The target was a redoxin from Pseudomonadota, or possibly one domain of it: MADFHGRVILLNLWATWCPPRREEMPSLDRLNAKRGGPDFEVVALSIDRDPDLVKPFYQDFGIRTLKHYVDPTTKVSDTLRAPGVPTTLLIDQEGREIGRAMEPAAWDGPQVEALIDGALLYPSVRDSK

The starting binder was an antibody Fv with a heavy and a light chain: VH: QVQLVQSGAEVKKPGSSVKVSCKASGYTFDDDAISWVRQAPGQGLEYLGIIIPEENFINYNEKFKGRVTITADKSTSTAYMELSSLRSEDTAVYYCARAPLDSSIYVFQIDVWGQGTMVTVSS VL: DVVMTQSPLSLPVTLGQPASISCRSSQSLVYIKGHHLLYWFQQRPGQSPRRLIYKASNRDSGVPDRFSGSGSGTDFTLKISRVEAEDVGVYYCMQSMEWPYTFGQGTKLEIK

In silico complex, binder last:
């Protein structure tokens, strides 16, 4: 998580086998294609025990911009106290959780973009120093 | 040889609970999902839930939300299904079934069923 | 929930004759790589279900070649080319496209 300081992160905890991911993962990829850059990233963190399933999954579902992030020992998901998958977190530039959803969603919609805009426009008090 | 051996038949009163066990052998228990499905007398099949023991991932049919609890014990290769607040319409045969992952399409699919456990709920 | 509708619900068949069971889903079962998430199970009297067909058309190991599955989209068929006495039982289709996974009502196959 330290590698993402300075960015707003939409962190999605997922697995290739978690039904139904047919629609959710492509929507995350579209959001990342549209909004990803130096100030924002969609981080799709797989908990698959076999991390080699992720790249074929990306190919099979047309995922083009999401990076290969894996947590096969679930250390990160345990630290975040995620009860399972799917779990999606909005994380500010200081690494603080500012929102959480435990259900799948269409992530490339205007409500999600408004949340990202809000997080980008009002950085934490720590950044103001 | 893959086997799923379930606990024996139970007779229960309305309002009580039942816990059915499913002991797996002949494969690596941790990697495959276990599904729970029931069949009322003379009726069709209905999914209760699925557990992936290695991940402790559980998905429940919302129809039974709050009444069904599915767990697994990796050290004994045993899955459990507990149904609470029993009613007469819960009288059914309860099956566990192994659901291995088809890694080419990323889906858990039932392949082998247990022998079934008859649960009778009567006053 | 995806509704799975089987027809017929009762299927009396003469030994040695073909049998055909239809299954229709309330939504498409088309998945990646040309697969359909549709399964067929056989339940003989007094027994637990046994998988016959997975992903619409793939015969499970140990299943006689007189059983075949076909179909696409929302419409699927299980065929038995020559019914034998041991084929008596109830046949169920199931979808694994959306949770909760759901079964058809069952088709009871009987020998006339």
């Amino acid at each position: 998580m330290a590698d993402f300081h300075g960015r707003v992160i939409l962190l999605n905890l997922w697995a290739t086998w978690c039904p139904p991911r047919r629609e959710e993962m492509p929507s995350l990829d579209r959001l990342n294609a549209k909004r990803g850059g130096p100030d924002f990233e969609v981080v799709a963190l797989s908990i698959d025990r076999d991390p080699d399933l992720v790249k074929p999954f990306y190919q099979d579902f047309g995922i083009r911009t999401l990076k290969h992030y894996v947590d096969p020992t679930t250390k990160v998901s345990d630290t975040l106290r995620a009860p399972g998958v799917p779990t999606t977190l909005l994380i500010d530039q200081e690494g603080r959780e500012i929102g959480r959803a435990m259900e799948p969603a269409a992530w490339d919609g205007p409500q999600v973009e408004a949340l990202i805009d809000g997080a980008l426009l009002y950085p934490s008090v720590r950044d103001s120093k | 040889q893959v086997q799923l051996v379930q606990s024996g038949a139970e007779v229960k009163k309305p309002g009580s609970s039942v816990k059915v066990s499913c002991k797996a052998s002949g494969y690596t228990f941790d990697d495959d999902a276990i599904s729970w499905v029931r069949q009322a007398p003379g009726q069709g099949l209905e999914y209760l839930g699925i557990i992936i023991p290695e991940e402790n991932f559980i998905n429940y049919n919302e129809k039974f939300k709050g009444r069904v609890t599915i767990t697994a014990d990796k050290s004994t290769s045993t899955a459990y299904m507990e149904l609470s607040s029993l009613r007469s319409e819960d009288t059914a045969v309860y099956y566990c079934a192994r659901a291995p992952l088809d890694s080419s399409i990323y889906v858990f699919q039932i392949d082998v069923w247990g022998q079934g456990t008859m649960v009778t709920v009567s006053s | 929930d995806v509704v799975m509708t089987q027809s017929p619900l009762s299927l009396p068949v003469t030994l040695g004759q073909p049998a055909s069971i239809s299954c229709r889903s309330s939504q498409s079962l088309v998945y990646i790589k040309g697969h359909h998430l549709l399964y067929w199970f056989q339940q003989r009297p007094g027994q637990s279900p046994r998988r016959l067909i997975y992903k619409a058309s793939n015969r499970d190991s140990g299943v006689p070649d007189r059983f075949s599955g076909s179909g696409s989209g929302t419409d699927f068929t299980l065929k038995i080319s020559r019914v034998e006495a041991e084929d008596v039982g109830v046949y169920y289709c199931m979808q694994s496209m959306e949770w909760p996974y759901t079964f058809g009502q069952g088709t009871k196959l009987e020998i006339k």

Residues are numbered sequentially along each chain, not by an antibody convention. All structures and outcomes described here were predicted by computation, and none was tested by experiment.

The site combined loop and helical surfaces. In the target's loops, Trp17 was surrounded by heavy Ile52, Phe57, Leu101 and Phe108, while Arg49 lay against heavy Glu54 and Glu55. On the helical side, heavy Tyr106 reached target Phe57, Asp60 and Phe61, and the light chain met target Arg22, Asp60 and Phe61, mainly through CDR-L1. Each variant was made from, and compared with, the best design up to that point, called the parent sequence.

## Variant 1: light V30Q

Light Val30, in CDR-L1, made a backbone hydrogen bond to target Arg22. Once V30Q was in the sequence, predicted affinity was essentially unchanged, and the mutation was not kept. Gln30 had no persistent contact with the target, which suggested that the hydrogen bond had contributed little.

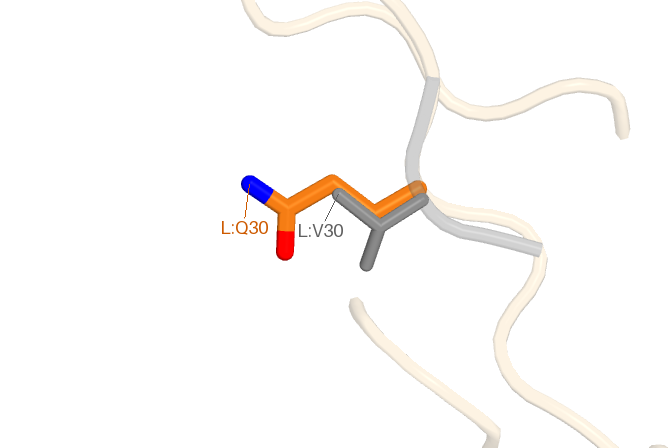
Light V30Q is shown with the old side chain in gray and the new one in orange; target residues, blue in close-ups, were too distant to be drawn here. Each close-up shows one of several predicted models, with close polar atoms joined by dashes; the text goes by what most predictions agree on, which may be fewer bonds.

## Variant 2: heavy V107Q

Heavy Val107 lay between two aromatic residues of CDR-H3 but had no lasting contact of its own with the target. Variant V107Q behaved in the prediction as an improved binder and became the parent sequence.

Gln107 did not engage the target either. Elsewhere, heavy Phe57 exchanged its contact with target Val85 for one with Pro19, and light Tyr31 lost its contact with target Phe61. The polar side chain may have altered how the loop sat, but the contacts offered no clear explanation.

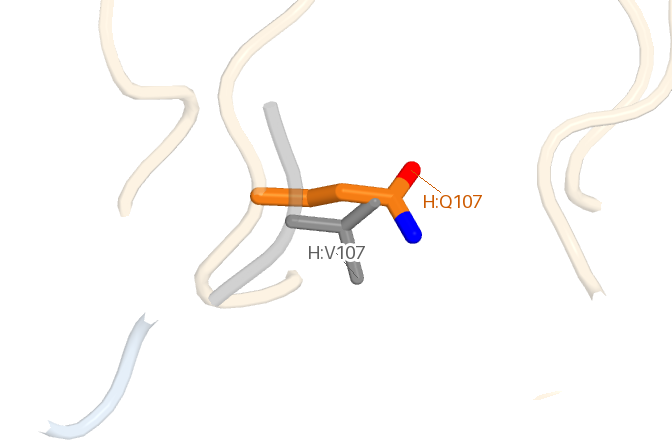
Heavy V107Q is shown with no target residue near enough to be drawn.

## Variant 3: heavy F57Y

Heavy Phe57, in CDR-H2, rested against target Trp17 and Pro19. With F57Y made, the binder was expected to bind about equally well, and the parent sequence was retained. Tyrosine preserved both contacts and also touched target Cys18. The ring common to the two residues probably supplied the useful packing.

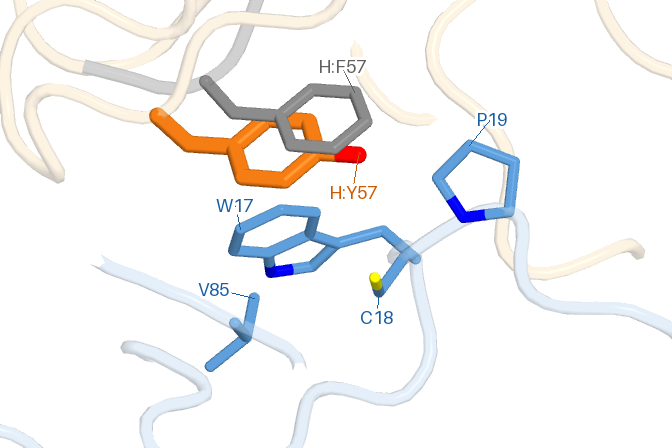
Heavy F57Y is shown with target Trp17, Cys18, Pro19 and Val85.

## Variant 4: heavy E55Y

In the parent sequence, heavy Glu55 of CDR-H2 now lay against target Trp17. Once E55Y was in place, computed affinity was higher, and the mutation was carried forward.

Tyr55 touched target Trp17, Ile47 and Arg49 and formed a hydrogen bond to the Arg49 backbone. An aromatic ring probably suited the indole and aliphatic surfaces better than a carboxylate, which is costly to remove from water, while the hydroxyl could meet the polar edge of the patch.

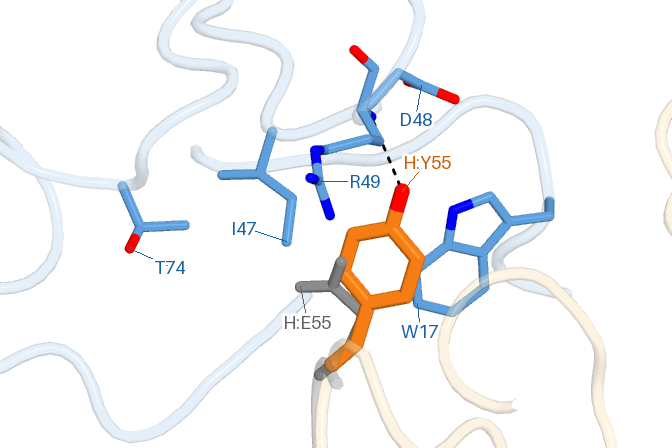
Heavy E55Y is shown with target Trp17, Ile47, Asp48, Arg49 and Thr74.

## Variant 5: light K33Y

Light Lys33, in CDR-L1, lay alongside target Asp60 and formed a salt bridge with it. Variant K33Y was modelled as a severely compromised binder and was set aside. Tyrosine still touched Asp60 and made a hydrogen bond to it, but a neutral hydroxyl was apparently a poor substitute for a positive charge beside this carboxylate.

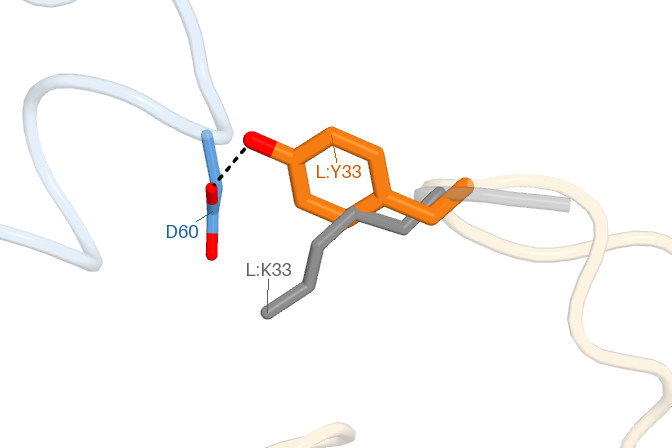
Light K33Y is shown with target Asp60.

## Variant 6: heavy S103K

Heavy Ser103, in CDR-H3, only grazed target Leu53. When S103K was made, the binder was predicted to bind the target better, and this variant became the parent sequence.

Lys103 formed a salt bridge with target Asp50 and settled against Leu53. Both parts of lysine seemed to be used, with the methylene chain covering a hydrophobic neighbor and the terminal amine reaching a charge too distant for serine.

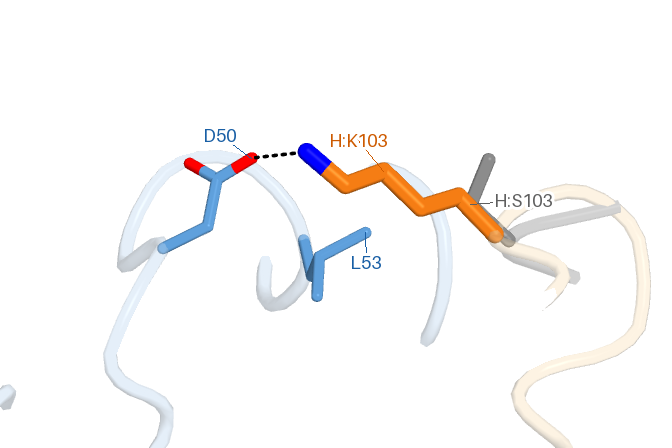
Heavy S103K is shown with target Asp50 and Leu53.

## Variant 7: heavy K103V

Heavy K103V put a short, branched side chain in place of the lysine that spanned target Asp50 and Leu53. With this mutation in the sequence, predicted affinity was lower, so lysine stayed. Valine maintained the contact with Leu53 but could not pair with Asp50, suggesting that the salt bridge accounted for much of lysine's advantage.

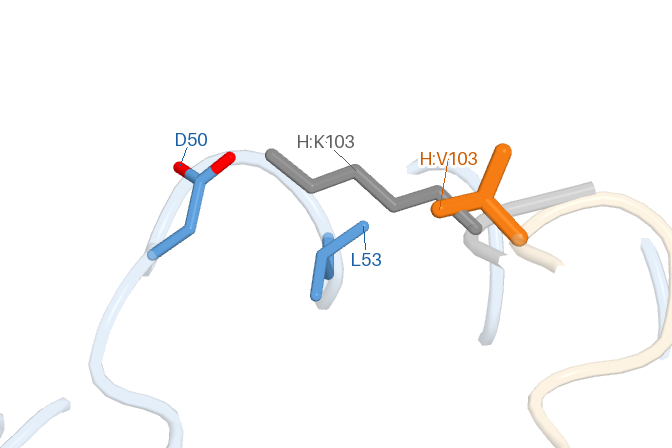
Heavy K103V is shown with target Asp50 and Leu53.

## Variant 8: heavy E54Q

Heavy Glu54, in CDR-H2, leaned on target Arg49 and formed a salt bridge with it. Variant E54Q behaved in the model as a binder roughly equivalent to the parent sequence and was not adopted. Glutamine remained against Arg49 without the charge pairing. The attraction of this particular salt bridge may have done little more than repay the cost of desolvating its partners.

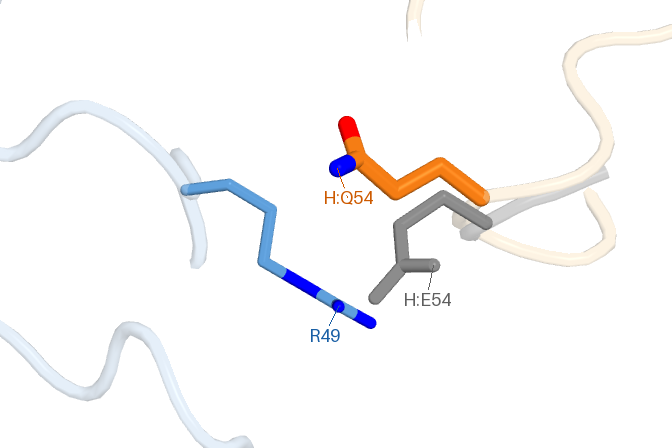
Heavy E54Q is shown with target Arg49.

## Variant 9: heavy Y55H

Heavy Tyr55 contacted target Trp17, Ile47 and Arg49, with a hydrogen bond to the backbone of the last. With Y55H made, the binder was expected to bind about as well as before, and tyrosine was retained.

Histidine kept the contacts with Trp17 and Ile47 but lost those with Arg49. A smaller polar ring thus appeared sufficient, and the backbone hydrogen bond dispensable.

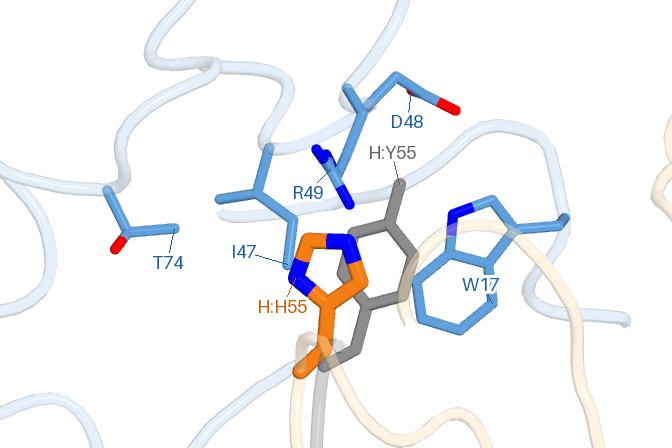
Heavy Y55H is shown with target Trp17, Ile47, Asp48, Arg49 and Thr74.

## Variant 10: heavy Y106D

Heavy Tyr106, in CDR-H3, nestled among target Thr16, Phe57, Asp60 and Phe61. It made hydrogen bonds to Asp60 and to the target backbone at Pro56 and Phe57, and its own backbone bonded to target Arg21. Once Y106D was introduced, computed affinity was far lower, and the mutation was discarded.

Aspartate retained only the contact with Thr16, and heavy Tyr55 also lost its packing against target Arg49. The likely cause was the combined loss of aromatic packing and hydrogen bonds, perhaps aggravated by a negative charge in the vicinity of target Asp60.

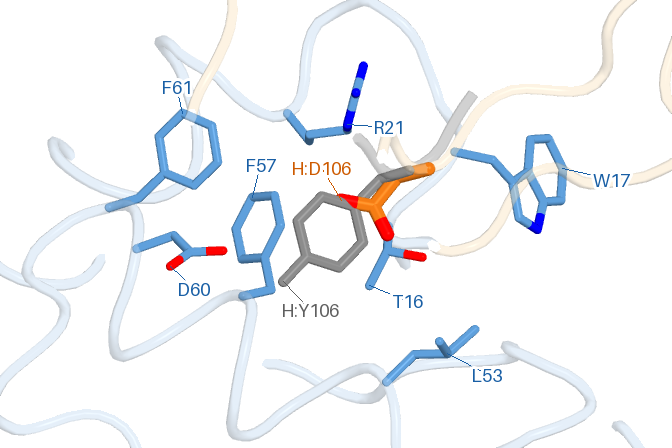
Heavy Y106D is shown with target Thr16, Trp17, Arg21, Leu53, Phe57, Asp60 and Phe61.

## Variant 11: light K33Y with heavy Lys103

Light Lys33, still paired with target Asp60, was again changed to tyrosine, this time in a parent sequence that included heavy S103K. Variant K33Y was predicted to be a compromised binder, and lysine was kept. As before, tyrosine touched Asp60 and offered a hydrogen bond in place of the salt bridge. A loss in both backgrounds strengthened the inference that charge mattered here.

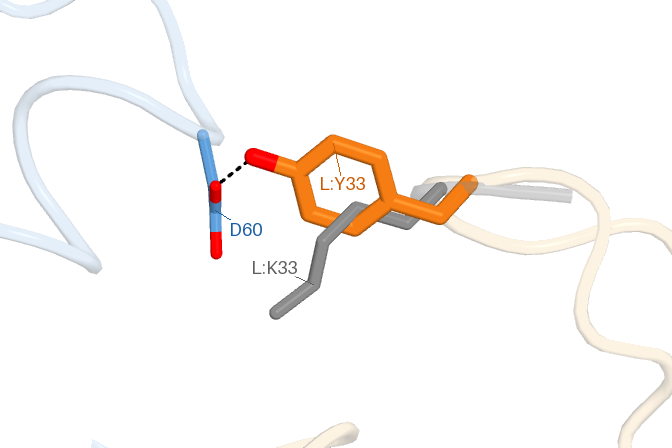
Light K33Y is shown beside target Asp60.

## Variant 12: heavy E54T

Heavy E54T both shortened and neutralized the side chain that formed a salt bridge with target Arg49. When it was made, the binder was modelled as binding about equally well, and the parent sequence stood. Threonine still touched Arg49. Taken with the glutamine variant, this implied that neither the charge nor the full length of glutamate was needed.

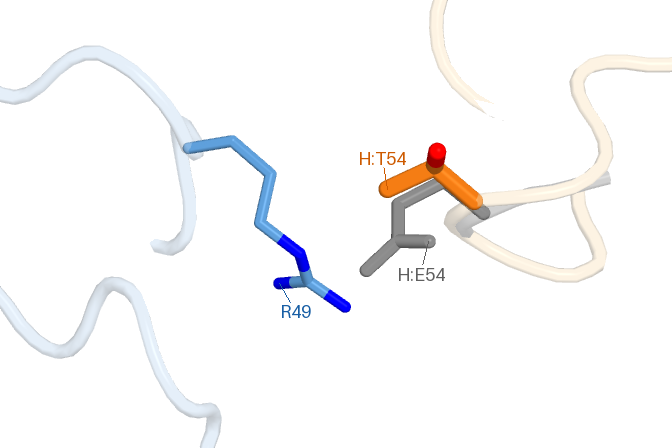
Heavy E54T is shown with target Arg49.

## Variant 13: heavy F108D

Heavy Phe108, in CDR-H3, was among the residues enclosing target Trp17. Once F108D was in the sequence, predicted affinity fell steeply, so phenylalanine was retained.

Asp108 made no stable contact with the target. Heavy Tyr55 no longer packed against target Arg49, and heavy Asp31 gained a salt bridge with that arginine, evidently without making up the loss. A small, strongly hydrated carboxylate probably could not replace a nonpolar ring against the indole.

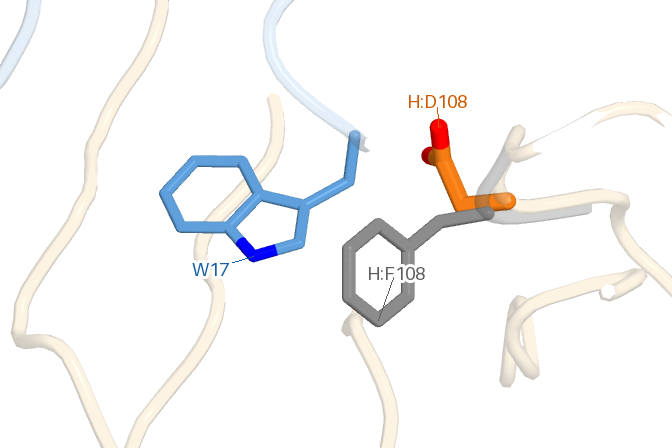
Heavy F108D is shown with target Trp17.

## Variant 14: light Y31R

Light Tyr31, in CDR-L1, made a hydrogen bond to target Arg21 and lay against Arg22. Variant Y31R behaved in the prediction as a weaker binder and was not carried forward. Both interactions disappeared, and the new arginine stood close to target Arg22. Repulsion between like charges probably added to the cost of losing the tyrosine.

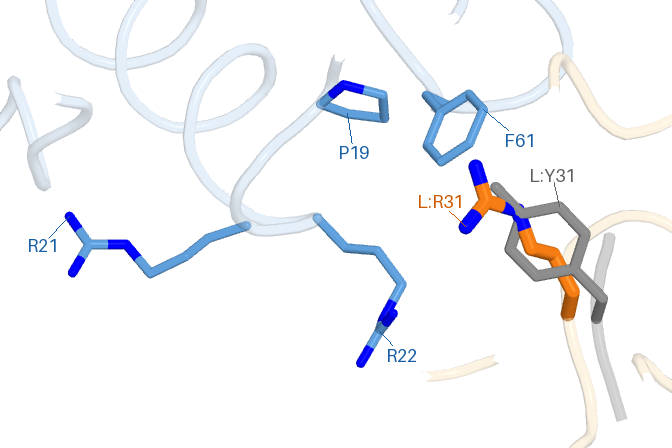
Light Y31R is shown with target Pro19, Arg21, Arg22 and Phe61.

## Variant 15: heavy Y55F

Heavy Y55F removed the hydroxyl from the tyrosine that touched target Trp17, Ile47 and Arg49 and bonded to the Arg49 backbone. With this mutation made, the binder was expected to bind the target far worse, and tyrosine stayed.

Phenylalanine kept Trp17 and Ile47 but touched target Thr74 instead of Arg49, which gained a salt bridge with heavy Asp31. The missing hydrogen bond could not alone explain the result, since histidine had lost it without penalty. The position may have favored a ring bearing a polar group, although the contacts did not account for the size of the loss.

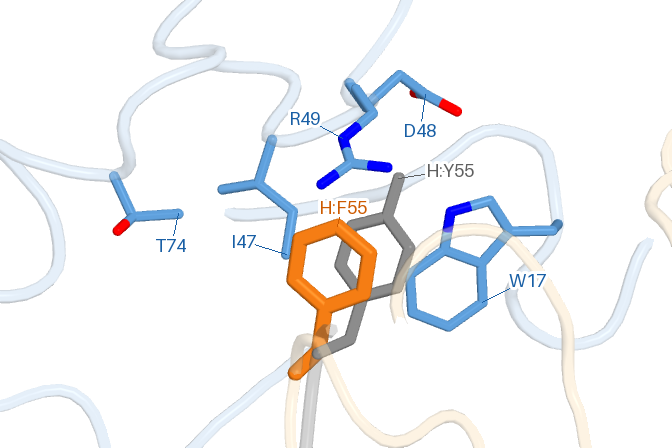
Heavy Y55F is shown with target Trp17, Ile47, Asp48, Arg49 and Thr74.

## The resulting design

The best design carried heavy E55Y/S103K/V107Q and an unchanged light chain: VH: QVQLVQSGAEVKKPGSSVKVSCKASGYTFDDDAISWVRQAPGQGLEYLGIIIPEYNFINYNEKFKGRVTITADKSTSTAYMELSSLRSEDTAVYYCARAPLDKSIYQFQIDVWGQGTMVTVSS VL: DVVMTQSPLSLPVTLGQPASISCRSSQSLVYIKGHHLLYWFQQRPGQSPRRLIYKASNRDSGVPDRFSGSGSGTDFTLKISRVEAEDVGVYYCMQSMEWPYTFGQGTKLEIK

It was predicted to bind far better than the starting design, with moderate confidence in the modelled interface.

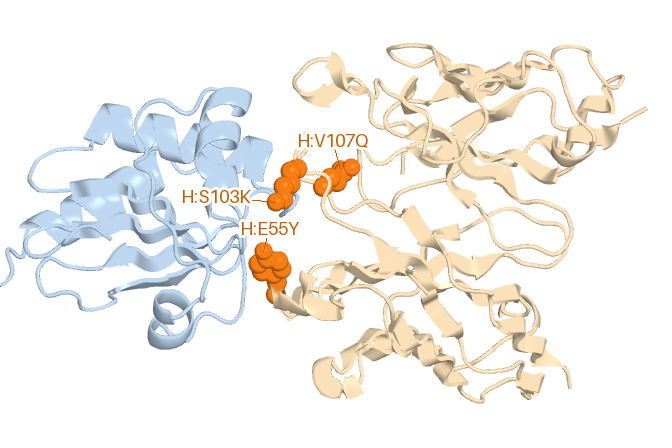
The whole final complex is shown with the target in pale blue, the binder in pale orange and the side chains that differ from the start as orange spheres.

## What the target favored

The predictions favored aromatic side chains on both parts of the site: heavy Phe108 against target Trp17, and heavy Tyr106 against target Phe57 and Phe61 with its accompanying hydrogen bonds. At heavy position 55, beside target Trp17 and Ile47, they favored a polar ring, either tyrosine or histidine. Lysine was preferred at light 33 and heavy 103, opposite target Asp60 and Asp50 respectively, and tyrosine at light 31, beside target Arg21 and Arg22. Glutamine was preferred to valine at heavy 107, apparently for an indirect reason.

Light 30, heavy 54 and heavy 57 tolerated the mutations tried, even where a hydrogen bond or salt bridge was lost. The changes to avoid, according to the predictions, were aspartate at heavy 106 or 108, phenylalanine or a return to glutamate at heavy 55, an uncharged replacement for either lysine, and a positive charge at light 31 facing the target's arginines.